# Changing a minibinder against an archaeal DUF2007 domain-containing protein

Target sequence: MVYAIFEVKKEDSRKIDEVLKDDLVSRQSITTRDASSLDIDKDAVYVKIEGSEEGIRRAEELFKELSAKKLDEKEAEEINKRMEAQDESAALGLGSVFG

Starting binder: SSMEDFILFVMKKYAPEYYEIVRYYIEKFRNSKLARKMMEHFENKLIEILENEKDEEKIKEKIEELYFKFEFVMEIVEEYEEFKRNQ

Here is the predicted structure of the unmutated complex.
């Protein structure tokens, strides 16, 4: 799997739903987080799209129409670490159901 | 993937009544890392059952018990993925 993270200005955040409704994008794993929820002091929303290369490419096309910034590798890794910490806790908890 | 193919093969052979439901979860959440980790747990337990049990009826019984744990977990994964999407 591959991923990309898009930084969307808060003034454009209501347009994010139009990207997420796309048939191909909607099939990917999507994480939407306000910057404040990630302890980042910016007036922005971060959207992570994870899945197929085709799904990522489609999301990039649509977010470009919103003038959203696709994070570079270093920026994306930093934001992704903050997003994935919650997933790791969930995986440990749910995995214990199997013993 | 080989994990997905193995899980579906085992379900079709020993618990066919649950095959379509397992396939639904695999296909819907293929791109979720959390879901894939739960599928890995499921696969590992399927392997353990097949390695440690020889009686086909006991294998079916143990796979059915394991399936209900998987279904429970995947319902929670579904809620969590929706939560992540709407934050």
């Amino acid at each position: 799997m591959v991923y990309a993270i898009f930084e969307v200005k808060k003034e454009d955040s209501r347009k994010i739903d139009e990207v997420l409704k796309d048939d191909l994008v909607s099939r990917q794993s999507i994480t939407t987080r306000d910057a404040s929820s990630l302890d980042i002091d910016k007036d922005a929303v971060y959207v992570k799209i994870e899945g197929s290369e085709e799904g990522i490419r489609r999301a990039e096309e649509l977010f470009k129409e919103l003038s959203a910034k696709k994070l570079d590798e270093k920026e994306a890794e930093e934001i992704n670490k903050r997003m994935e910490a919650q997933d790791e806790s969930a995986a440990l908890g749910l995995g214990s159901v199997f013993g | 993937s080989s994990m997905e193919d193995f899980i579906l093969f085992v379900m079709k052979k020993y618990a066919p009544e649950y095959y379509e439901i397992v396939r639904y979860y695999i296909e819907k959440f293929r791109n979720s890392k959390l879901a894939r980790k739960m599928m890995e747990h499921f696969e590992n337990k399927l392997i353990e059952i097949l390695e440690n049990e020889k009686d086909e009826e006991k294998i079916k019984e143990k796979i059915e018990e394991l399936y209900f744990k998987f279904e429970f977990v995947m319902e929670i994964v579904e809620e969590y993925e929706e939560f992540k999407r709407n934050q």

All structures and binding effects described here are computed, not measured.

## Met38→Trp

Met38, in the binder's third helix, lies against target Ala91, Leu94, Gly95 and Phe98. With tryptophan here, predicted binding is sharply reduced. The ring misses Ala91, and binder Leu34, His41 and Lys45 also lose contacts, suggesting it is too bulky to sit close to this target helix.

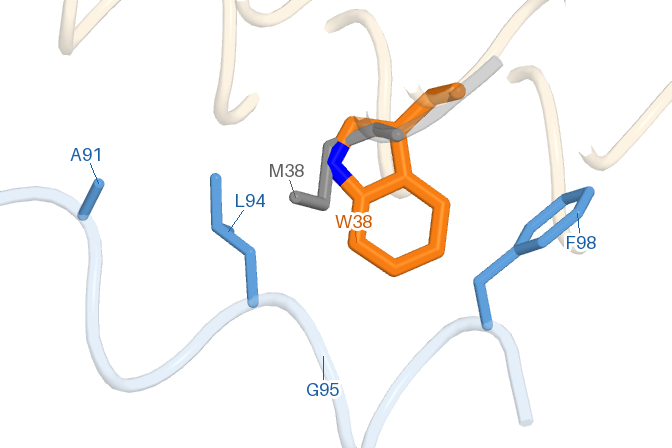
Met38→Trp beside target Ala91, Leu94, Gly95 and Phe98, with the old side chain gray, the new one orange and the target blue. Here and below, any dashes link polar atoms that lie close in one sampled model; a bond that most other predictions lack is treated as absent in the text.

## Leu34→Arg

One turn earlier, binder Leu34 touches target Ala90, Ala91 and Leu94. Arginine is predicted to be very damaging. It hydrogen-bonds to the target's Asp87 backbone but leaves Ala90 and Leu94, and a charged group probably suits this nonpolar patch poorly.

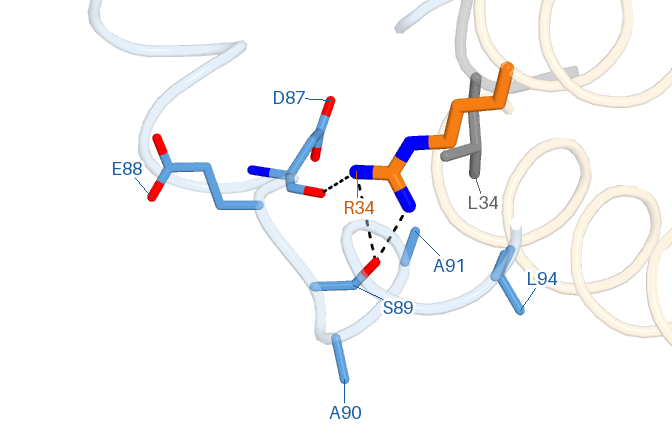
Leu34→Arg with target Asp87, Ala90, Ala91 and Leu94.

## Phe70→Thr

Phe70, in the binder's fourth helix, rests against target Phe98. The modelled interaction gets weaker with threonine. It still reaches Phe98, but likely covers that ring less well than an aromatic side chain does.

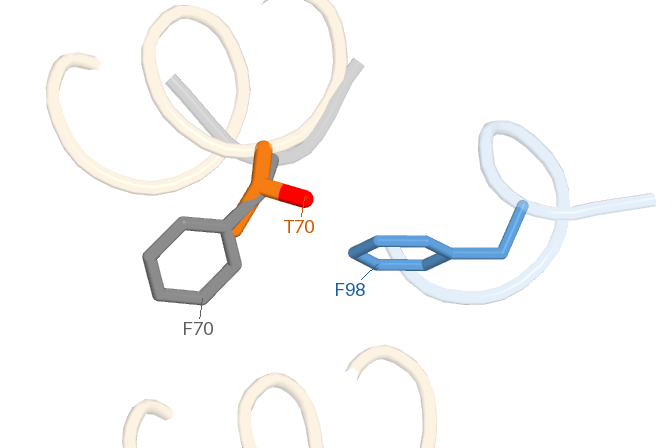
Phe70→Thr next to target Phe98.

## Phe42→Trp

Binder Phe42 meets the same target Phe98 from the third helix. Predicted affinity decreases steeply for this mutant. Tryptophan keeps the contact while binder Leu66 loses its own, so the larger ring may crowd the pocket around Phe98.

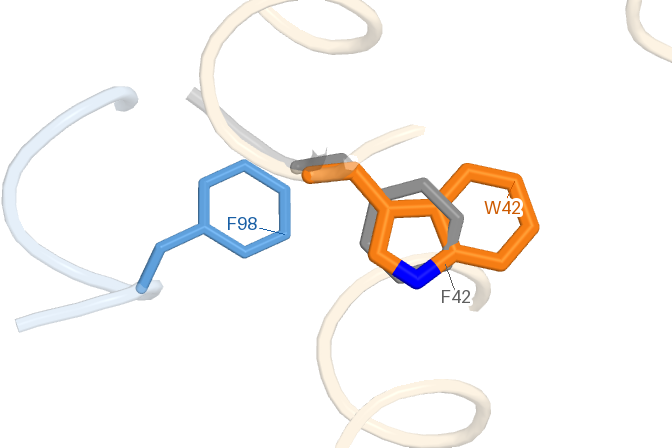
Phe42→Trp next to target Phe98.

## Leu34→Val

This change shortens the binder side chain facing target Ala90, Ala91 and Leu94. Predicted binding is improved, and the mutant becomes the working design. Valine touches target Asp87 instead, binder Lys37 reaches Ala91, and binder Tyr80 gains a hydrogen bond to the Gln86 backbone. The smaller residue may let its neighbours settle differently.

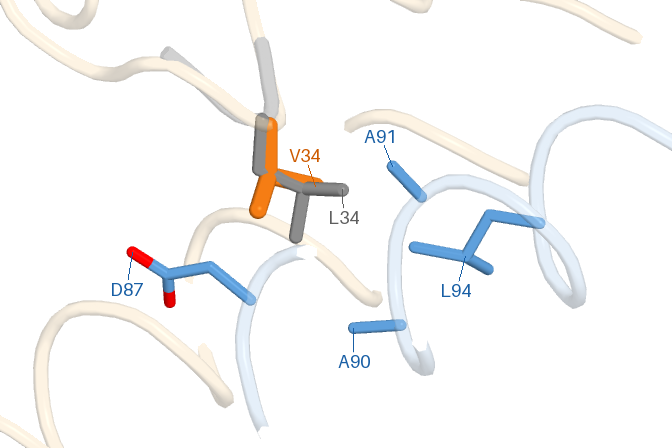
Leu34→Val with target Asp87, Ala90, Ala91 and Leu94.

## Val34→Ala/Lys69→Arg/Arg85→Ala

Binder Val34 touches target Asp87, and Lys69 touches Val97. Arg85 lies against target Ile30 and hydrogen-bonds with Ser26 and Thr32. By the model, the mutant is far less likely to bind. It cannot be placed reliably on the target, so contacts offer no explanation and no single change can be blamed.

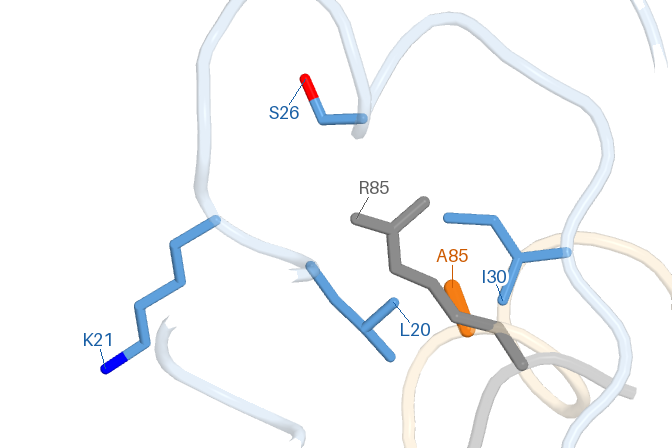
Arg85→Ala laid onto the earlier design's pose, near target Leu20, Lys21, Ser26 and Ile30.

## Lys45→Met

In the binder's third helix, Lys45 touches target Phe98 and hydrogen-bonds to its backbone. Predicted binding is essentially unchanged with methionine, and lysine stays. Methionine only grazes Phe98 and cannot make that bond, which suggests the bond contributes little.

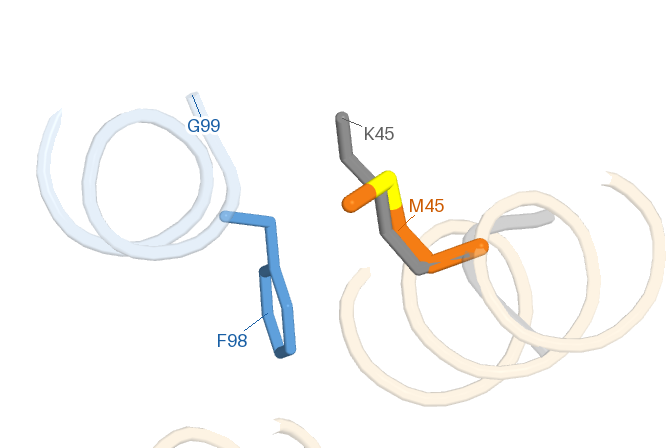
Lys45→Met near target Phe98 and Gly99.

## His41→Ala

Binder His41 covers target Gly95 and Phe98. Trimming it to alanine decreases predicted affinity. The Phe98 contact survives, but Gly95 is out of reach. Since glycine has no side chain, the binder probably needs a longer one to fill the space.

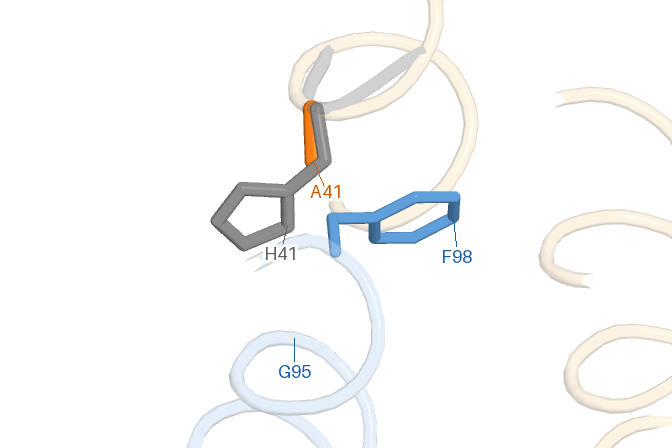
His41→Ala with target Gly95 and Phe98.

## Lys84→Leu

Near the end of the binder's fourth helix, Lys84 forms a salt bridge with target Asp87 and a backbone hydrogen bond with Thr32. Leucine is predicted to be tolerated, without a clear gain, and is not kept for now.

The binder shifts: Leu84 touches target Arg33, Ser37 and Gln86, and its backbone bonds to Asp34 and Ser37. Binder Asn31 now pairs with the backbone of target Ile30. These contacts seem to offset the lost salt bridge.

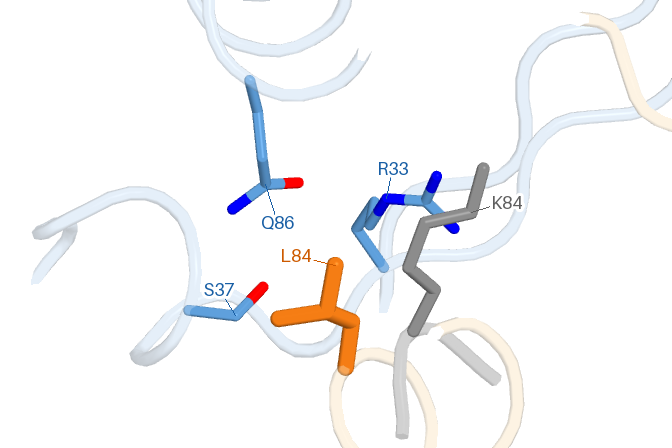
Lys84→Leu with target Arg33, Ser37 and Gln86, the old binder laid onto the new pose.

## Arg30→Leu/Glu81→Tyr/Lys84→Phe

Binder loop residue Arg30 brushes target Met1, Glu81 hydrogen-bonds to Ser29, and Lys84 engages Thr32 and Asp87. Together, the changes make the modelled interaction much weaker. Phe84 touches target Arg33 and Ser37, but neither Leu30 nor Tyr81 holds a lasting contact. Lost polar bonds may be responsible, though the three effects cannot be separated.

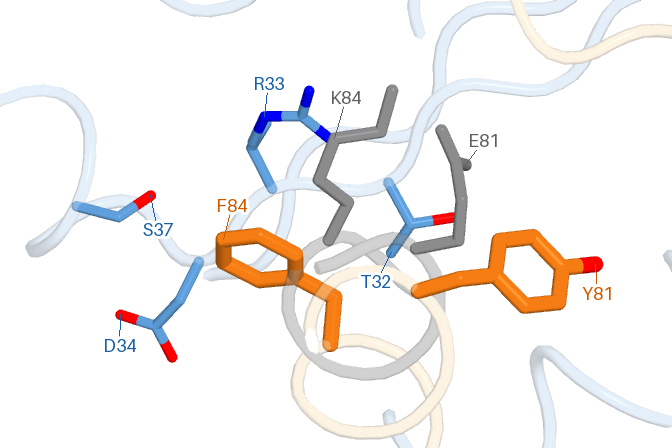
Lys84→Phe/Glu81→Tyr near target Thr32, Arg33, Asp34 and Ser37, the old binder laid onto the new pose.

## Val34→Leu/His41→Lys/Lys84→Leu

In the working design, Val34 touches target Asp87, His41 covers Gly95 and Phe98, and Lys84 bonds to Thr32 and Asp87. The combination is predicted to be advantageous, and all three changes carry forward.

Leu34 returns to target Ala90 and Ala91, while Lys41 spans Gly95 and Phe98. The binder shifts again, with Leu84 bonding through its backbone to target Asp34 and Ser37, and Asn31 pairing with Ile30. Leu84 alone was neutral and Leu34 earlier trailed valine, so the gain may come from Lys41 or from the changes acting together.

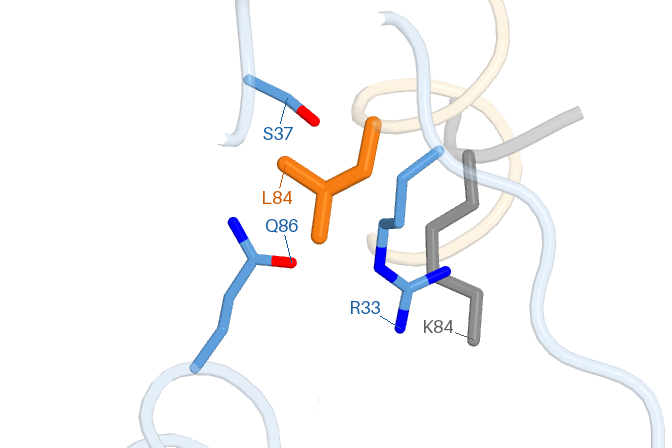
Lys84→Leu with target Arg33, Ser37 and Gln86, the old binder laid onto the new pose.

## Leu34→Tyr/Phe42→Arg/Leu84→Lys

Binder Leu34 sits against target Ala90 and Ala91, Phe42 against Phe98, and Leu84 against Arg33, Ser37 and Gln86. Predicted binding is greatly reduced, so the working design stands. No dependable arrangement of the complex emerges. Bulk at 34 or charge beside target Phe98 could be at fault, but neither is tested alone here.

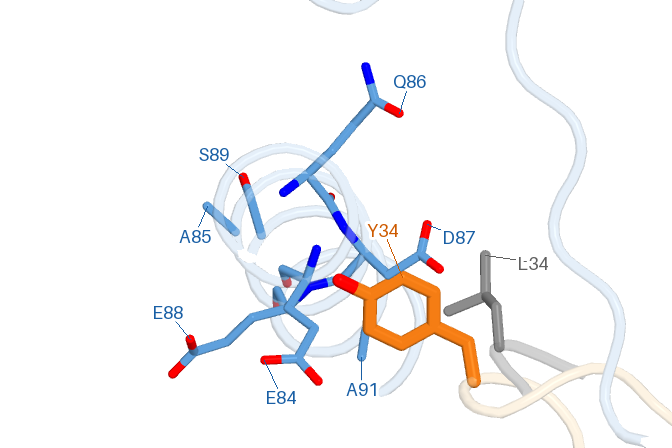
Leu34→Tyr laid onto the earlier design's pose, near target Gln86, Asp87 and Ala91.

## Ile76→Thr

Ile76, in the binder's fourth helix, touches target Leu94. With threonine, predicted affinity increases, and this mutant takes over as the working design. Threonine is smaller and more polar, yet still touches Leu94. The contacts do not explain the gain.

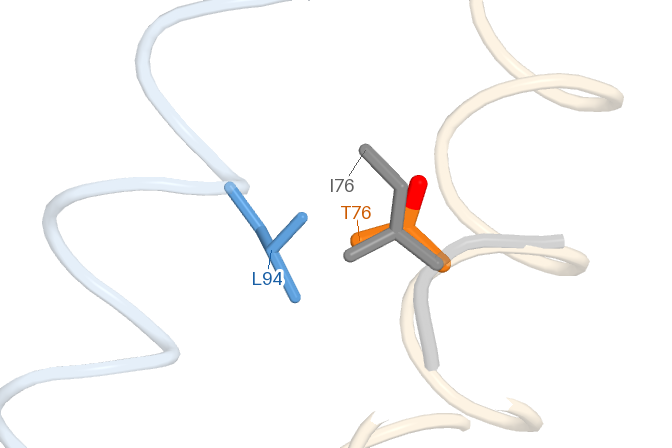
Ile76→Thr next to target Leu94.

## Lys69→Ile/Phe72→Tyr/Tyr80→Thr

Along the same binder helix, Lys69 touches target Val97 and Phe98, and Phe72 touches Val97. Tyr80 lies against Ala90 and hydrogen-bonds to Asp87 and the Gln86 backbone. The model finds this mutant much less likely to bind.

Ile69 and Tyr72 keep their partners, but Thr80 loses the hydrogen bonds and scarcely reaches Ala90. Binder Leu84 also loses its bond to target Asp34. Removing Tyr80 is a plausible cause, though it is not isolated.

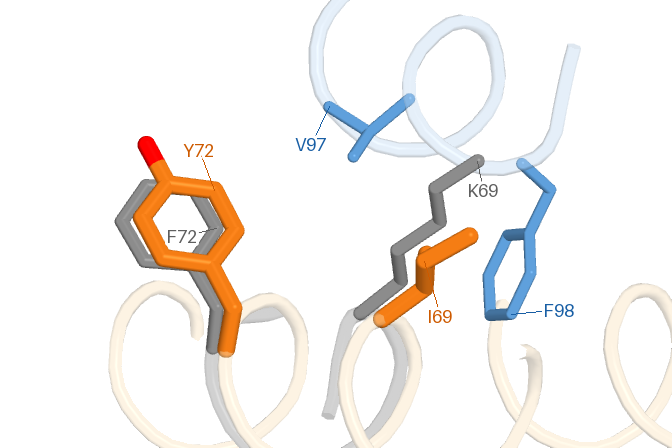
Lys69→Ile/Phe72→Tyr with target Val97 and Phe98.

## Leu84→Ile

Binder Leu84 touches target Arg33 and Ser37, and its backbone bonds to Asp34 and Ser37. Its isomer is predicted to be highly damaging. Isoleucine retains only Arg33, and binder Asn31 lets go of target Ile30. Branching next to the backbone may obstruct the close approach these bonds need.

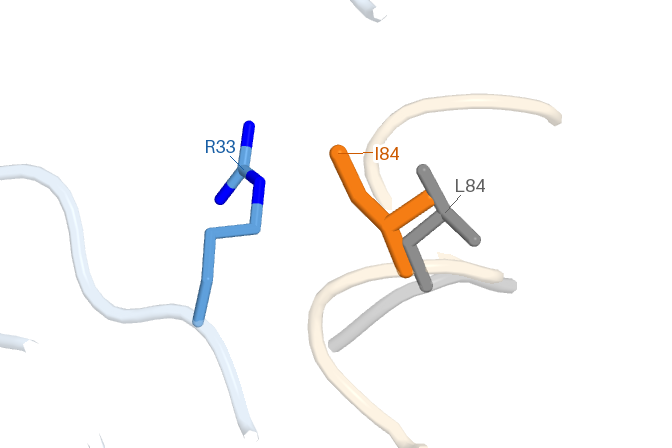
Leu84→Ile beside target Arg33, the old binder laid onto the new pose.

## Asn31→Gln/Lys69→Ile/Thr76→Val

Binder loop residue Asn31 pairs with target Ile30, Lys69 touches Val97 and Phe98, and Thr76 touches Leu94. The modelled interaction weakens. All three replacements keep those partners, and Gln31 adds target Ser26, but binder Tyr80 loses its hydrogen bond to Asp87. That loss may matter, although it cannot be traced to one change.

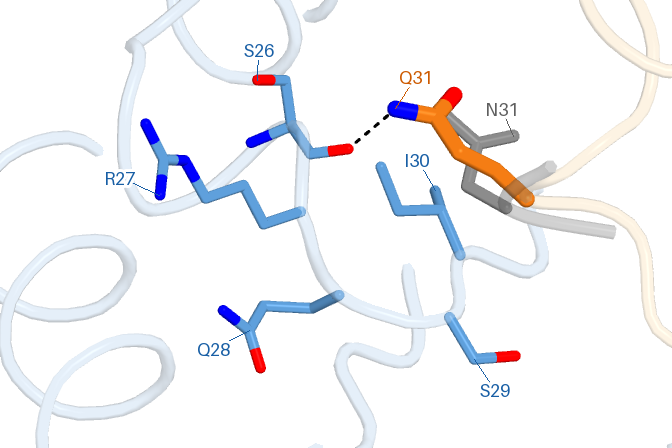
Asn31→Gln beside target residues Ser26 through Ile30.

## Leu66→Trp

Leu66, in the binder's fourth helix, borders target Phe98. Tryptophan lowers predicted affinity. It touches Phe98 too, but binder Lys69 loses that contact and Lys45 loses a bond to the target's Gly99 backbone. As at position 42, crowding is a likely reason.

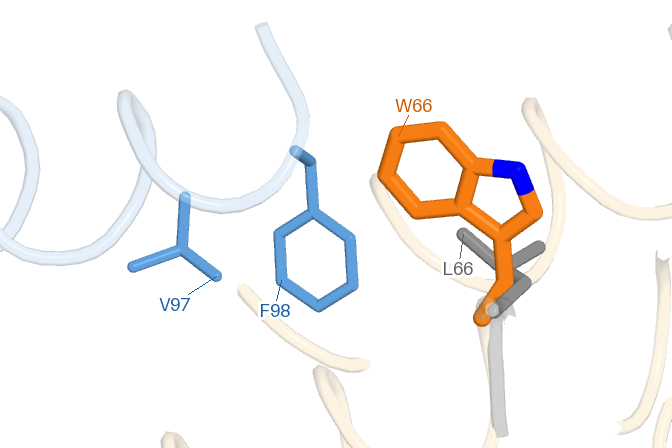
Leu66→Trp with target Val97 and Phe98.

## Leu34→Arg

In the current working design, binder Leu34 rests on target Ala90 and Ala91. Predicted binding falls sharply with arginine, as it did in the starting design. This time the binder's placement is too uncertain to read contacts from, but the result again suggests that a long, charged residue fits this patch badly.

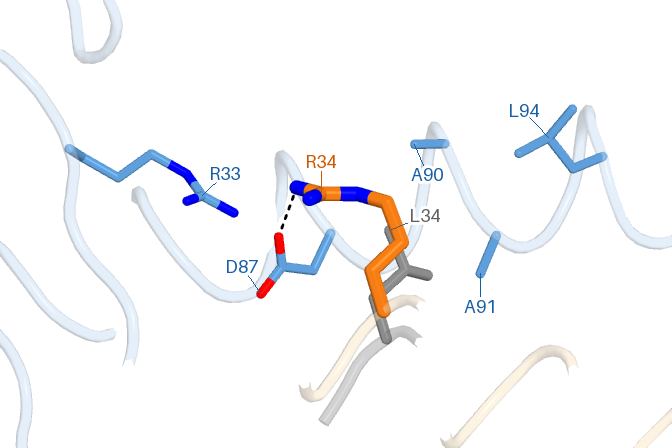
Leu34→Arg near target Arg33, Asp87, Ala90, Ala91 and Leu94.

## Lys33→Phe

Lys33, early in the binder's third helix, forms a salt bridge with target Glu50 while lying near the like-charged Lys48. Phenylalanine makes the modelled interaction far weaker. It touches target Asp87 instead, and binder Tyr80 loses its hydrogen bond there. Losing these polar links probably outweighs any relief from repulsion.

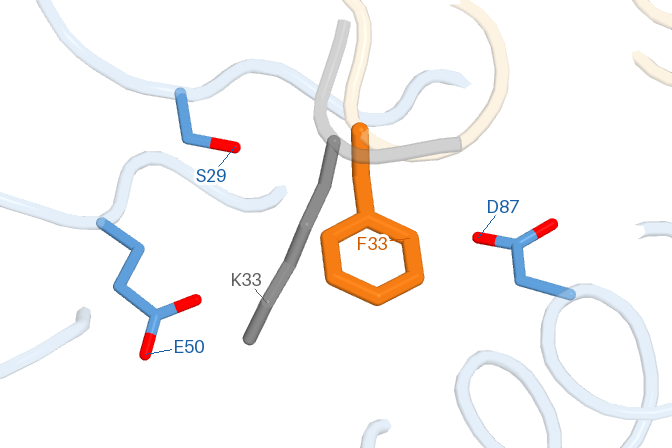
Lys33→Phe with target Ser29, Glu50 and Asp87.

## The final design

The best design is the Ile76→Thr mutant, which differs from the start by His41→Lys/Ile76→Thr/Lys84→Leu, with position 34 back to leucine. Its predicted binding is greatly improved over the start, and its interface is modelled with confidence.

Final binder: SSMEDFILFVMKKYAPEYYEIVRYYIEKFRNSKLARKMMEKFENKLIEILENEKDEEKIKEKIEELYFKFEFVMETVEEYEEFLRNQ

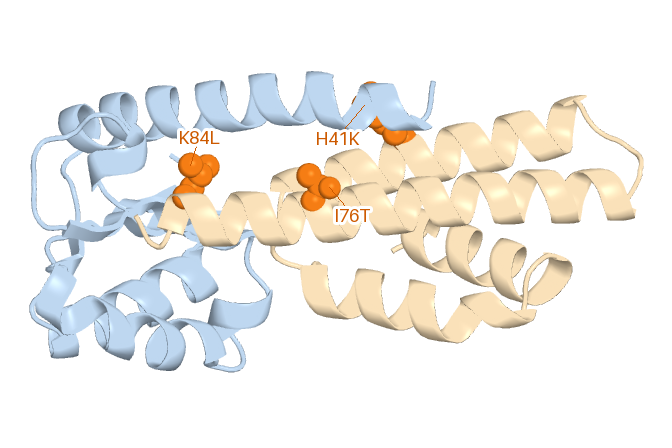
The final complex, with the target pale blue, the binder pale orange and side chains that differ from the start as orange spheres.

## What this target wants from a binder

The predictions favor a close, largely nonpolar fit along the target helix from Ala90 to Phe98. Binder Met38, Phe42, Leu66, Phe70 and Val73 surround Phe98, while Phe72 meets Val97. Size matters: tryptophan at 38, 42 or 66 and threonine at 70 all reduce predicted binding.

Facing the same helix, the model prefers leucine or valine to arginine at binder position 34, and threonine to isoleucine at 76. Position 41 appears to need enough length to reach target Gly95, as lysine and histidine have. Position 45 accepts lysine or methionine.

Elsewhere, the predictions favor keeping the polar links of binder Lys33 to target Glu50, Tyr80 to Gln86 and Asp87, and Asn31 to Ile30. At binder position 84, they favor leucine, whose backbone bonds to target Asp34 and Ser37, and argue strongly against isoleucine.